# Side-chain edits to a helical minibinder against VCH-CASS1

The starting design is a 65-residue minibinder that lays two helices across a mostly helical surface of its target, an integron cassette protein from Enterobacterales containing a VCH-CASS1 domain. All structures and binding effects here are computed, not measured, and may be mistaken.

Target sequence: MTIKATDIEILHRYAEGVMERSNHHAKNVGAAALTLLGGVIWKALPGSIEIRTYNGSLANMVWWQSERTLKNYAISYNHNSCEIEMRDESVKGAVLFSISNETTPEKILSQLSEL

Starting binder: SRRERISERNKLLKRFIKYIFRQLRKMLKAFDDDGDDSDDARSARRFIARGLRFWSALYEALKNQ

Folding the sequences together gives this model.
């Protein structure tokens, strides 16, 4: 399992997509999304981060596995609430927490440390 | 080994933090160029500035690894 240039390029594309949507639809969640992705890289089992676009949509989804607990999680953007959601197991799982521009970087990392 | 996995994770994280710096600085410049002085814009600038400080501190901690 390798996480070198391929993983970083995928993460860059996901972050770019989120920032484009954030700048247009959900004021400025791009900075919060970057913080979340940085935290996920820090807490994820290396090589576990997977990204998928759905039906050509820029509503990219991220799956990752906690190195601490080995549990799986998914990240998706909620267009109705304009928040980024961390979900249990899959994009159809229960919302564990949401982040927006009202969420501090410290709170994001605190929430990730619980996973 | 666990030590090797942590080292590789730290290398990936350092590279992503450099990307974070570029993107946050671009966002900040865009706000400055727009001249938007609304409450929303000021809040966004503060959030970005806090993020830059946080990631800078983390990057410095990782630099020696």
């Amino acid at each position: 399992m390798t996480i070198k240039a391929t993983d970083i390029e995928i993460l860059h594309r996901y972050a770019e997509g989120v920032m484009e949507r954030s700048n247009h639809h959900a004021k400025n969640v791009g900075a919060a999304a970057l913080t979340l992705l940085g935290g996920v890289i820090w807490k994820a089992l290396p090589g576990s981060i997977e990204i998928r676009t759905y039906n050509g949509s820029l509503a990219n989804m991220v799956w990752w596995q906690s190195e601490r607990t080995l549990k799986n999680y998914a990240i998706s953007y909620n267009h109705n609430s304009c928040e980024i959601e961390m979900r249990d197991e899959s994009v159809k799982g229960a919302v564990l927490f949401s982040i927006s521009n009202e969420t501090t970087p410290e709170k994001i990392l605190s929430q990730l440390s619980e996973l | 080994s666990r030590r090797e996995r942590i080292s590789e994770r730290n290398k990936l994280l350092k590279r992503f933090i450099k990307y974070i710096f570029r993107q946050l600085r671009k966002m900040l410049k865009a706000f400055d160029d727009d001249g938007d002085d609304s409450d929303d814009a000021r809040s966004a600038r503060r959030f970005i500035a806090r993020g830059l400080r946080f990631w800078s501190a983390l990057y410095e901690a990782l630099k020696n690894q």

Along the binder's first helix, Leu12, Leu13 and Phe16 gather around target Ile41, while Tyr19, Ile20 and Gln23 cover target Leu34. From the second helix, Phe47 sits between target Ala31 and Pro105, and Arg50 forms a salt bridge with target Glu106. Each variant edits the best binder so far, called the template, and is compared with it.

## Phe31 to Leu

Changing Phe31 to Leu is predicted to stabilize the complex. The phenylalanine has no steady partner, whereas leucine rests against target His25 and Ala26. Its smaller, branched side chain probably fits where a rigid ring cannot settle. This variant becomes the template.

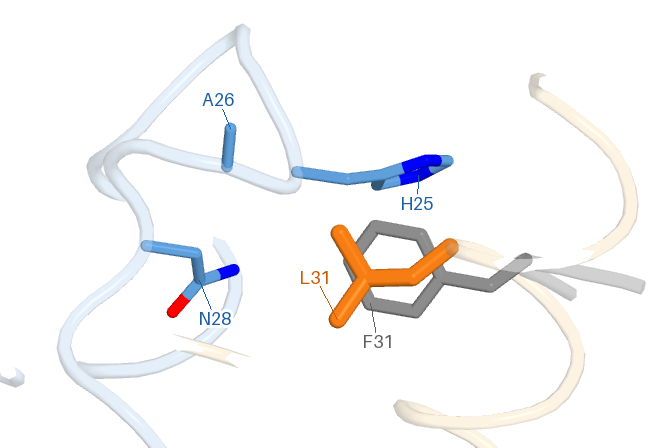
Phe31 to Leu, with the old side chain in gray, the new one in orange, and target His25, Ala26 and Asn28 in blue. Only one of the repeated predictions is pictured each time, with dashes for its possible hydrogen bonds; a bond that most other predictions lack is treated as absent in the text.

## Leu13 to Val and Asp34 to Leu

With Leu13 to Val and Asp34 to Leu, the design ranks far worse. In the template, Leu13 touches target Gly38, Ile41 and Trp42, and Asp34 hydrogen-bonds to target His25. The variant cannot be placed reliably. Valine's shorter reach or leucine's inability to form that hydrogen bond could be responsible.

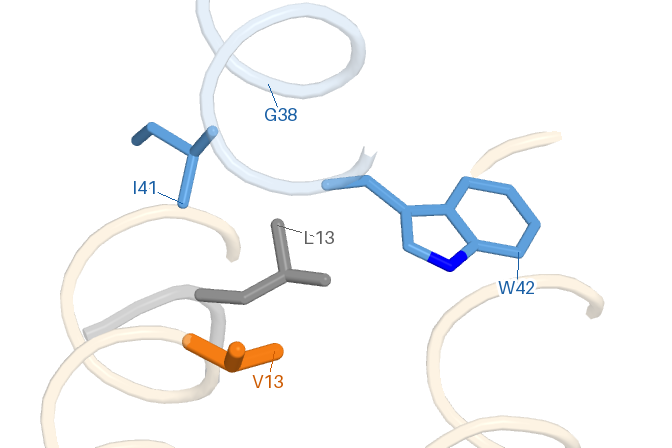
Leu13 to Val, overlaid on the template's pose, beside target Gly38, Ile41 and Trp42.

## Leu12 to Val

Leu12 to Val is expected to reduce affinity sharply. Leucine reaches target Ile8, Leu11 and Ile41; valine keeps only Ile8 of these and picks up Ile3. Binder Arg5 also loses target Pro46, and binder Arg15 loses target Ile8, suggesting that the shorter side chain unsettles this end of the helix.

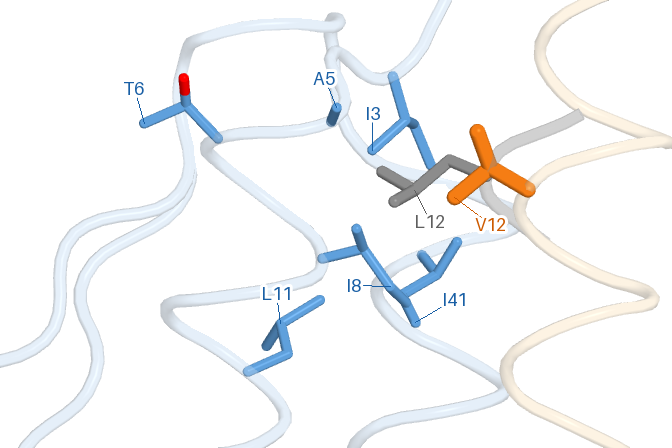
Leu12 to Val among target Ile3, Ile8, Leu11 and Ile41.

## Arg5 to Ile and Phe47 to Met

The predicted effect of Arg5 to Ile with Phe47 to Met is strongly negative. Position 5 touches target Pro46 either way. Phe47, however, spans target Ala31, Ala32, Thr35, Asn101, Thr103, Thr104, Pro105 and Ile108, and methionine retains only Thr104. Binder Ala44 gains target Ala26, and binder Trp55 gains a hydrogen bond to target Thr35. The lost ring looks the likelier cause, though this pair cannot establish that.

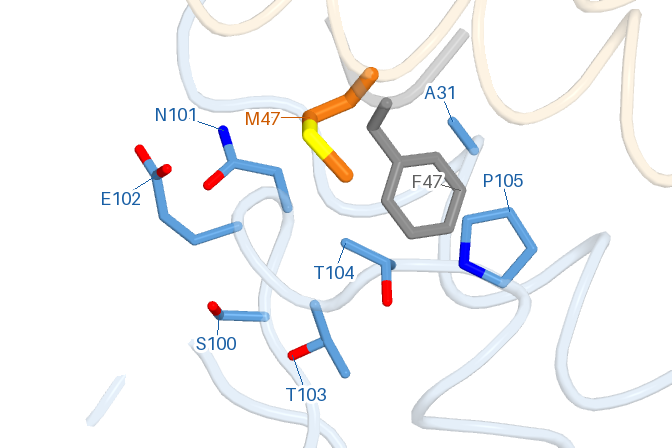
Phe47 to Met beside target Ala31 and the stretch from Ser100 to Pro105.

## Ser7 to Arg

Ser7 to Arg leaves the ranking essentially unchanged. Neither side chain makes a lasting contact with the target, so the added length and charge appear to have nothing to act on. The template keeps serine.

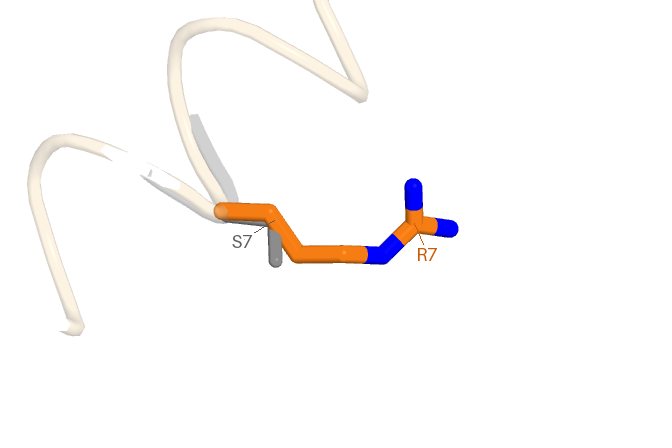
Ser7 to Arg, with no target residue near enough to draw.

## Met27 to Tyr

Met27 to Tyr is predicted to destabilize the complex greatly. Methionine lies against target Met19, Gly30 and Ala31, and tyrosine loses the contact with Gly30. Glycine and alanine let a partner come close to the target's backbone, which may suit a slim, flexible chain better than a broad ring.

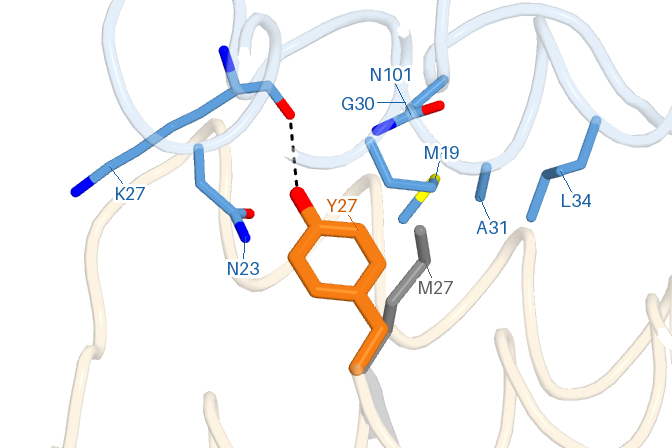
Met27 to Tyr near target Met19, Gly30, Ala31 and Leu34.

## Tyr19 to Leu and Arg50 to Tyr

Combining Tyr19 to Leu with Arg50 to Tyr makes the design much less likely to bind, by the model. Tyr19 contacts target His12, Ala15, Glu16 and Leu34 and hydrogen-bonds to the His12 backbone. Arg50 lies along target Thr104 and Pro105 and pairs with Glu106. The edits remove the groups behind both polar links, but without a trustworthy pose the blame cannot be divided.

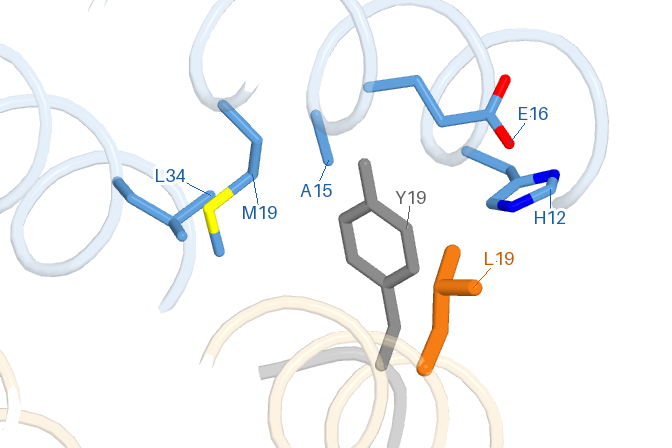
Tyr19 to Leu facing target His12, Ala15, Glu16 and Leu34.

## Arg15 to Glu and Tyr19 to Arg

The variant carrying Arg15 to Glu and Tyr19 to Arg ranks far worse, and its position on the target is uncertain. In the template, Arg15 leans on target Ile8, which the shorter, acidic glutamate may cover poorly. Arginine at 19 can donate hydrogen bonds but lacks the ring that sits between target His12 and Leu34. Either edit could matter.

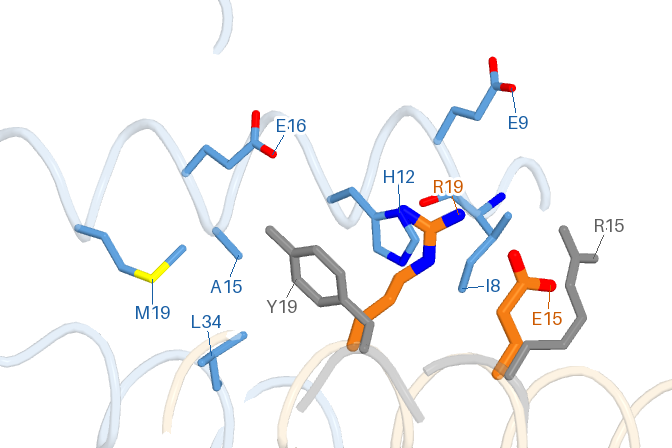
Arg15 to Glu and Tyr19 to Arg, overlaid on the template's pose, near target Ile8, Glu9, His12 and Leu34.

## Tyr19 to Arg and Glu60 to Phe

Tyr19 to Arg with Glu60 to Phe is expected to reduce affinity substantially. Again, no dependable pose emerges. Binder Glu60 has no steady target contact to lose, so suspicion falls on Tyr19. Every variant replacing that tyrosine fares badly, although each carries a second edit.

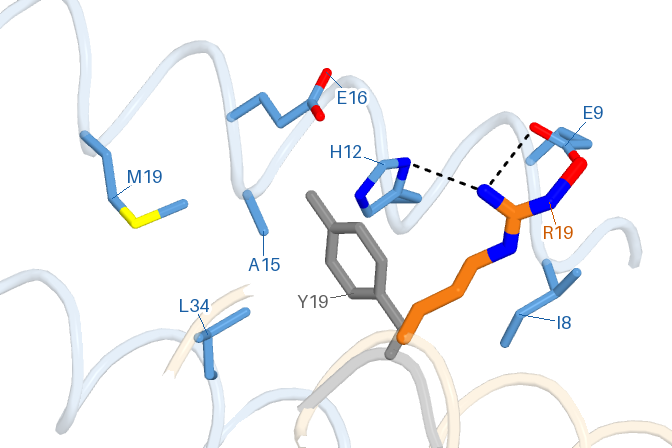
Tyr19 to Arg beside target His12, Ala15, Glu16 and Leu34.

## Leu31 to Phe and Arg50 to Asn

For Leu31 to Phe with Arg50 to Asn, the predicted effect is large and negative. Position 31 gives up target His25 and Ala26. Asn50 keeps target Pro105 but loses Thr104 and the salt bridge to Glu106, which binder Arg53 takes over. Binder Arg5 also leaves target Pro46. Undoing the favorable leucine probably explains part of the decline; the asparagine's share is unclear.

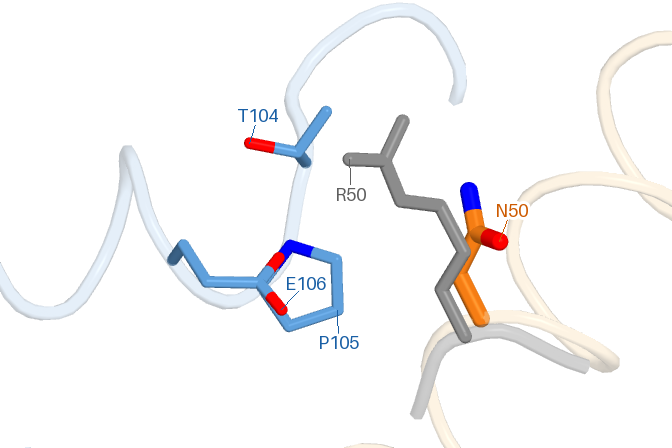
Arg50 to Asn beside target Thr104, Pro105 and Glu106.

## Ser43 to His and Gly51 to Ala

Together, Ser43 to His and Gly51 to Ala are expected to enhance affinity. Position 43 trades a hydrogen bond to target Glu102 for packing against Asn101 and Glu102. Ala51 only grazes target Thr35 and Pro105, but alanine generally supports a helix better than glycine. Elsewhere, binder Asp34 settles against target His25, and binder Trp55 hydrogen-bonds to target Thr35. Neither edit can be credited alone, and both enter the template.

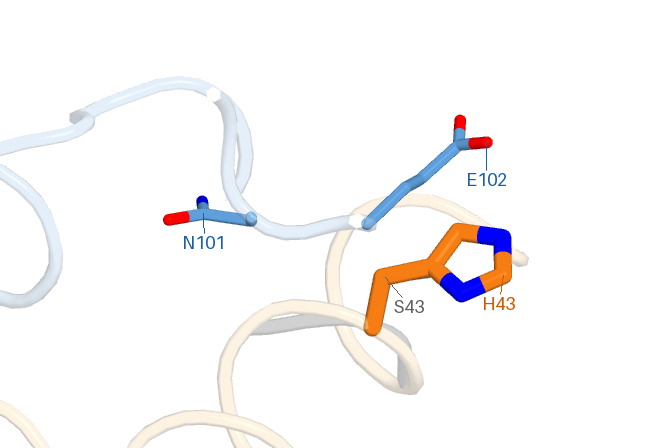
Ser43 to His next to target Asn101 and Glu102.

## Phe47 to Leu

Phe47 to Leu ranks far worse. The phenylalanine bridges the target helix bearing Ala31 and Thr35 and the loop leading to target Pro105, and with leucine the binder finds no convincing placement. Since this edit stands alone, hydrophobicity seems insufficient here: the site probably needs the ring's size and flatness.

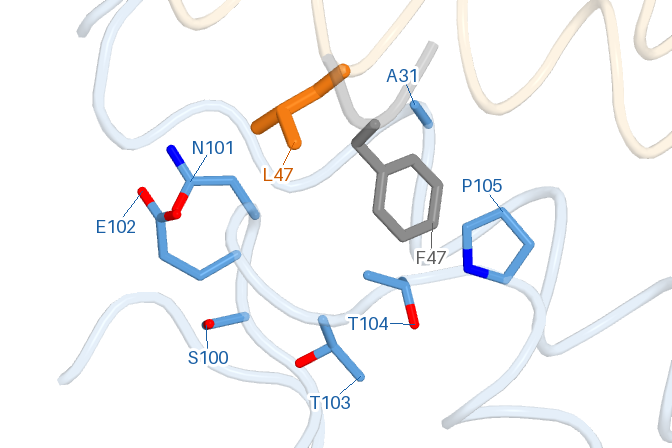
Phe47 to Leu near target Ala31, Asn101, Thr103, Thr104 and Pro105.

## Ile20 to Tyr and Phe47 to Leu

Pairing Ile20 to Tyr with Phe47 to Leu is predicted to destabilize the complex severely. Ile20 touches target Leu34 in the template, but the variant's pose is too uncertain to show what tyrosine does. Leu47 is damaging by itself, so we learn only that Tyr20 does not rescue it.

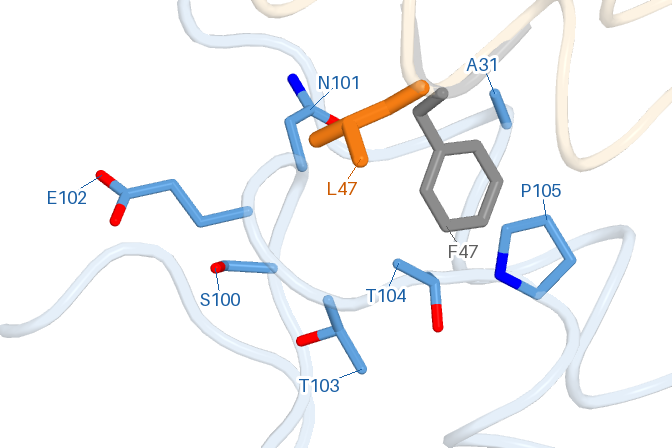
Phe47 to Leu, overlaid on the template's pose, with target Ala31 and Ser100 through Pro105.

## His43 to Ser and Leu58 to Pro

With His43 to Ser and Leu58 to Pro, the design is more likely to bind, by the model. Ser43 recovers its hydrogen bond to target Glu102, and Pro58 touches target Trp42 as leucine does. Binder Arg50 and Phe54 gain packing against target Glu106, with Phe54 also reaching target Pro105. Proline usually disrupts helices; this near the end, it might let the second helix adjust, though the contacts do not say which edit helps. Both are carried forward.

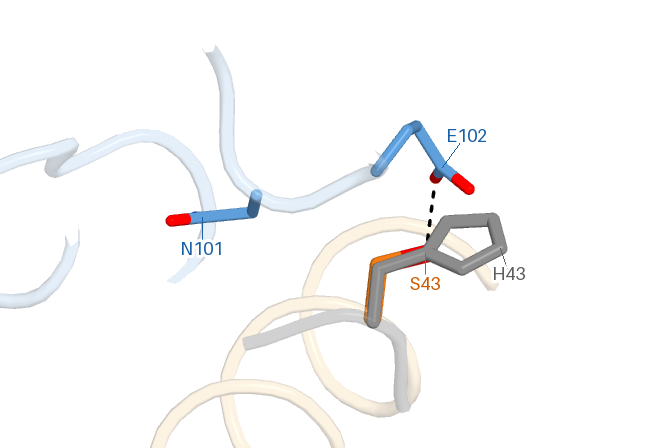
His43 to Ser beside target Asn101 and Glu102.

## Leu13 to Ala

Leu13 to Ala is expected to reduce affinity greatly. Alanine still meets target Trp42 but falls short of Gly38 and Ile41. Binder Arg9 and Leu12 also lose target Ile41, and Arg9 loses its hydrogen bond to the target's Trp42 backbone. Leucine's bulk apparently keeps its neighbors seated too, consistent with the earlier variant containing Val13.

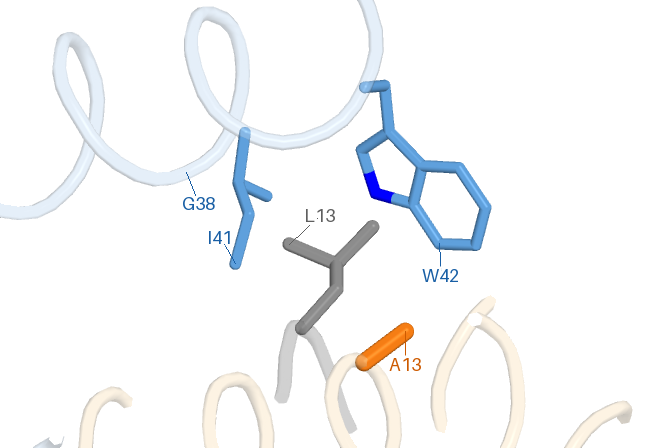
Leu13 to Ala facing target Gly38, Ile41 and Trp42.

## Ala44 to Val and Arg50 to Ala

The predicted effect of Ala44 to Val with Arg50 to Ala is roughly neutral. Valine firms up glancing contacts with target Ala26 and Asn101, while Ala50 keeps only target Pro105. Binder Asp40 gains packing against target Lys27, but binder Leu31 and Asp34 lose theirs against target Ala26 and His25, respectively. Gains may offset losses, or the Arg50 salt bridge may contribute little. The template is retained.

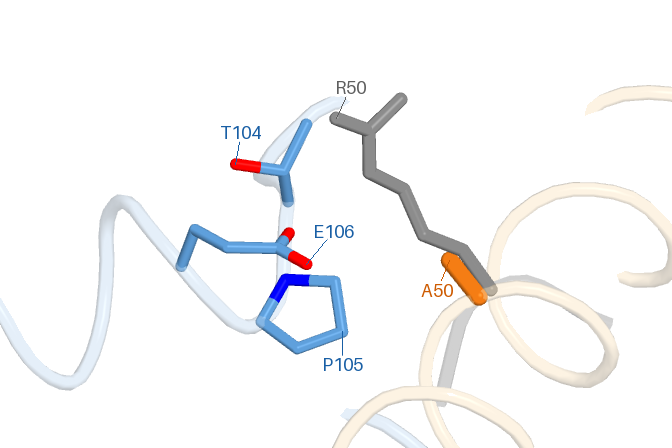
Arg50 to Ala beside target Thr104, Pro105 and Glu106.

## The final design and what the target wants

The best design carries Phe31 to Leu, Gly51 to Ala and Leu58 to Pro. It ranks far better than the start, and its interface is predicted with confidence.

Final binder: SRRERISERNKLLKRFIKYIFRQLRKMLKALDDDGDDSDDARSARRFIARALRFWSAPYEALKNQ

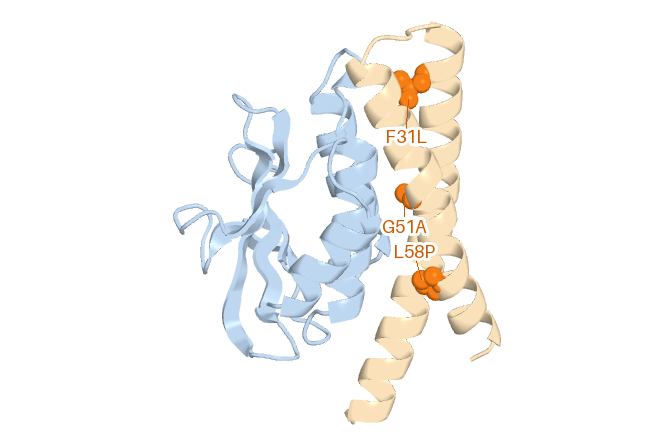
The final complex, with the target in pale blue, the binder in pale orange, and side chains that differ from the start as orange spheres.

The predictions favor closely fitted hydrophobic side chains along the binder's first helix: leucines at 12 and 13 around target Ile41, flexible methionine at 27 over target Gly30, and leucine at 31 against target His25 and Ala26. Binder Tyr19, offering both a ring and a hydrogen bond, looks worth keeping, though the evidence comes from paired edits. Binder Phe16 and Trp55 are well engaged but untested.

On the second helix, the clearest predicted preference is for phenylalanine at 47. Ala51 and Pro58 are supported only alongside other edits, and the Arg50 salt bridge appears dispensable when Val44 is present. The predictions argue against shortening the leucines at 12 and 13, placing bulky rings at 27 or 31, and exchanging the ring at 47 for an aliphatic chain.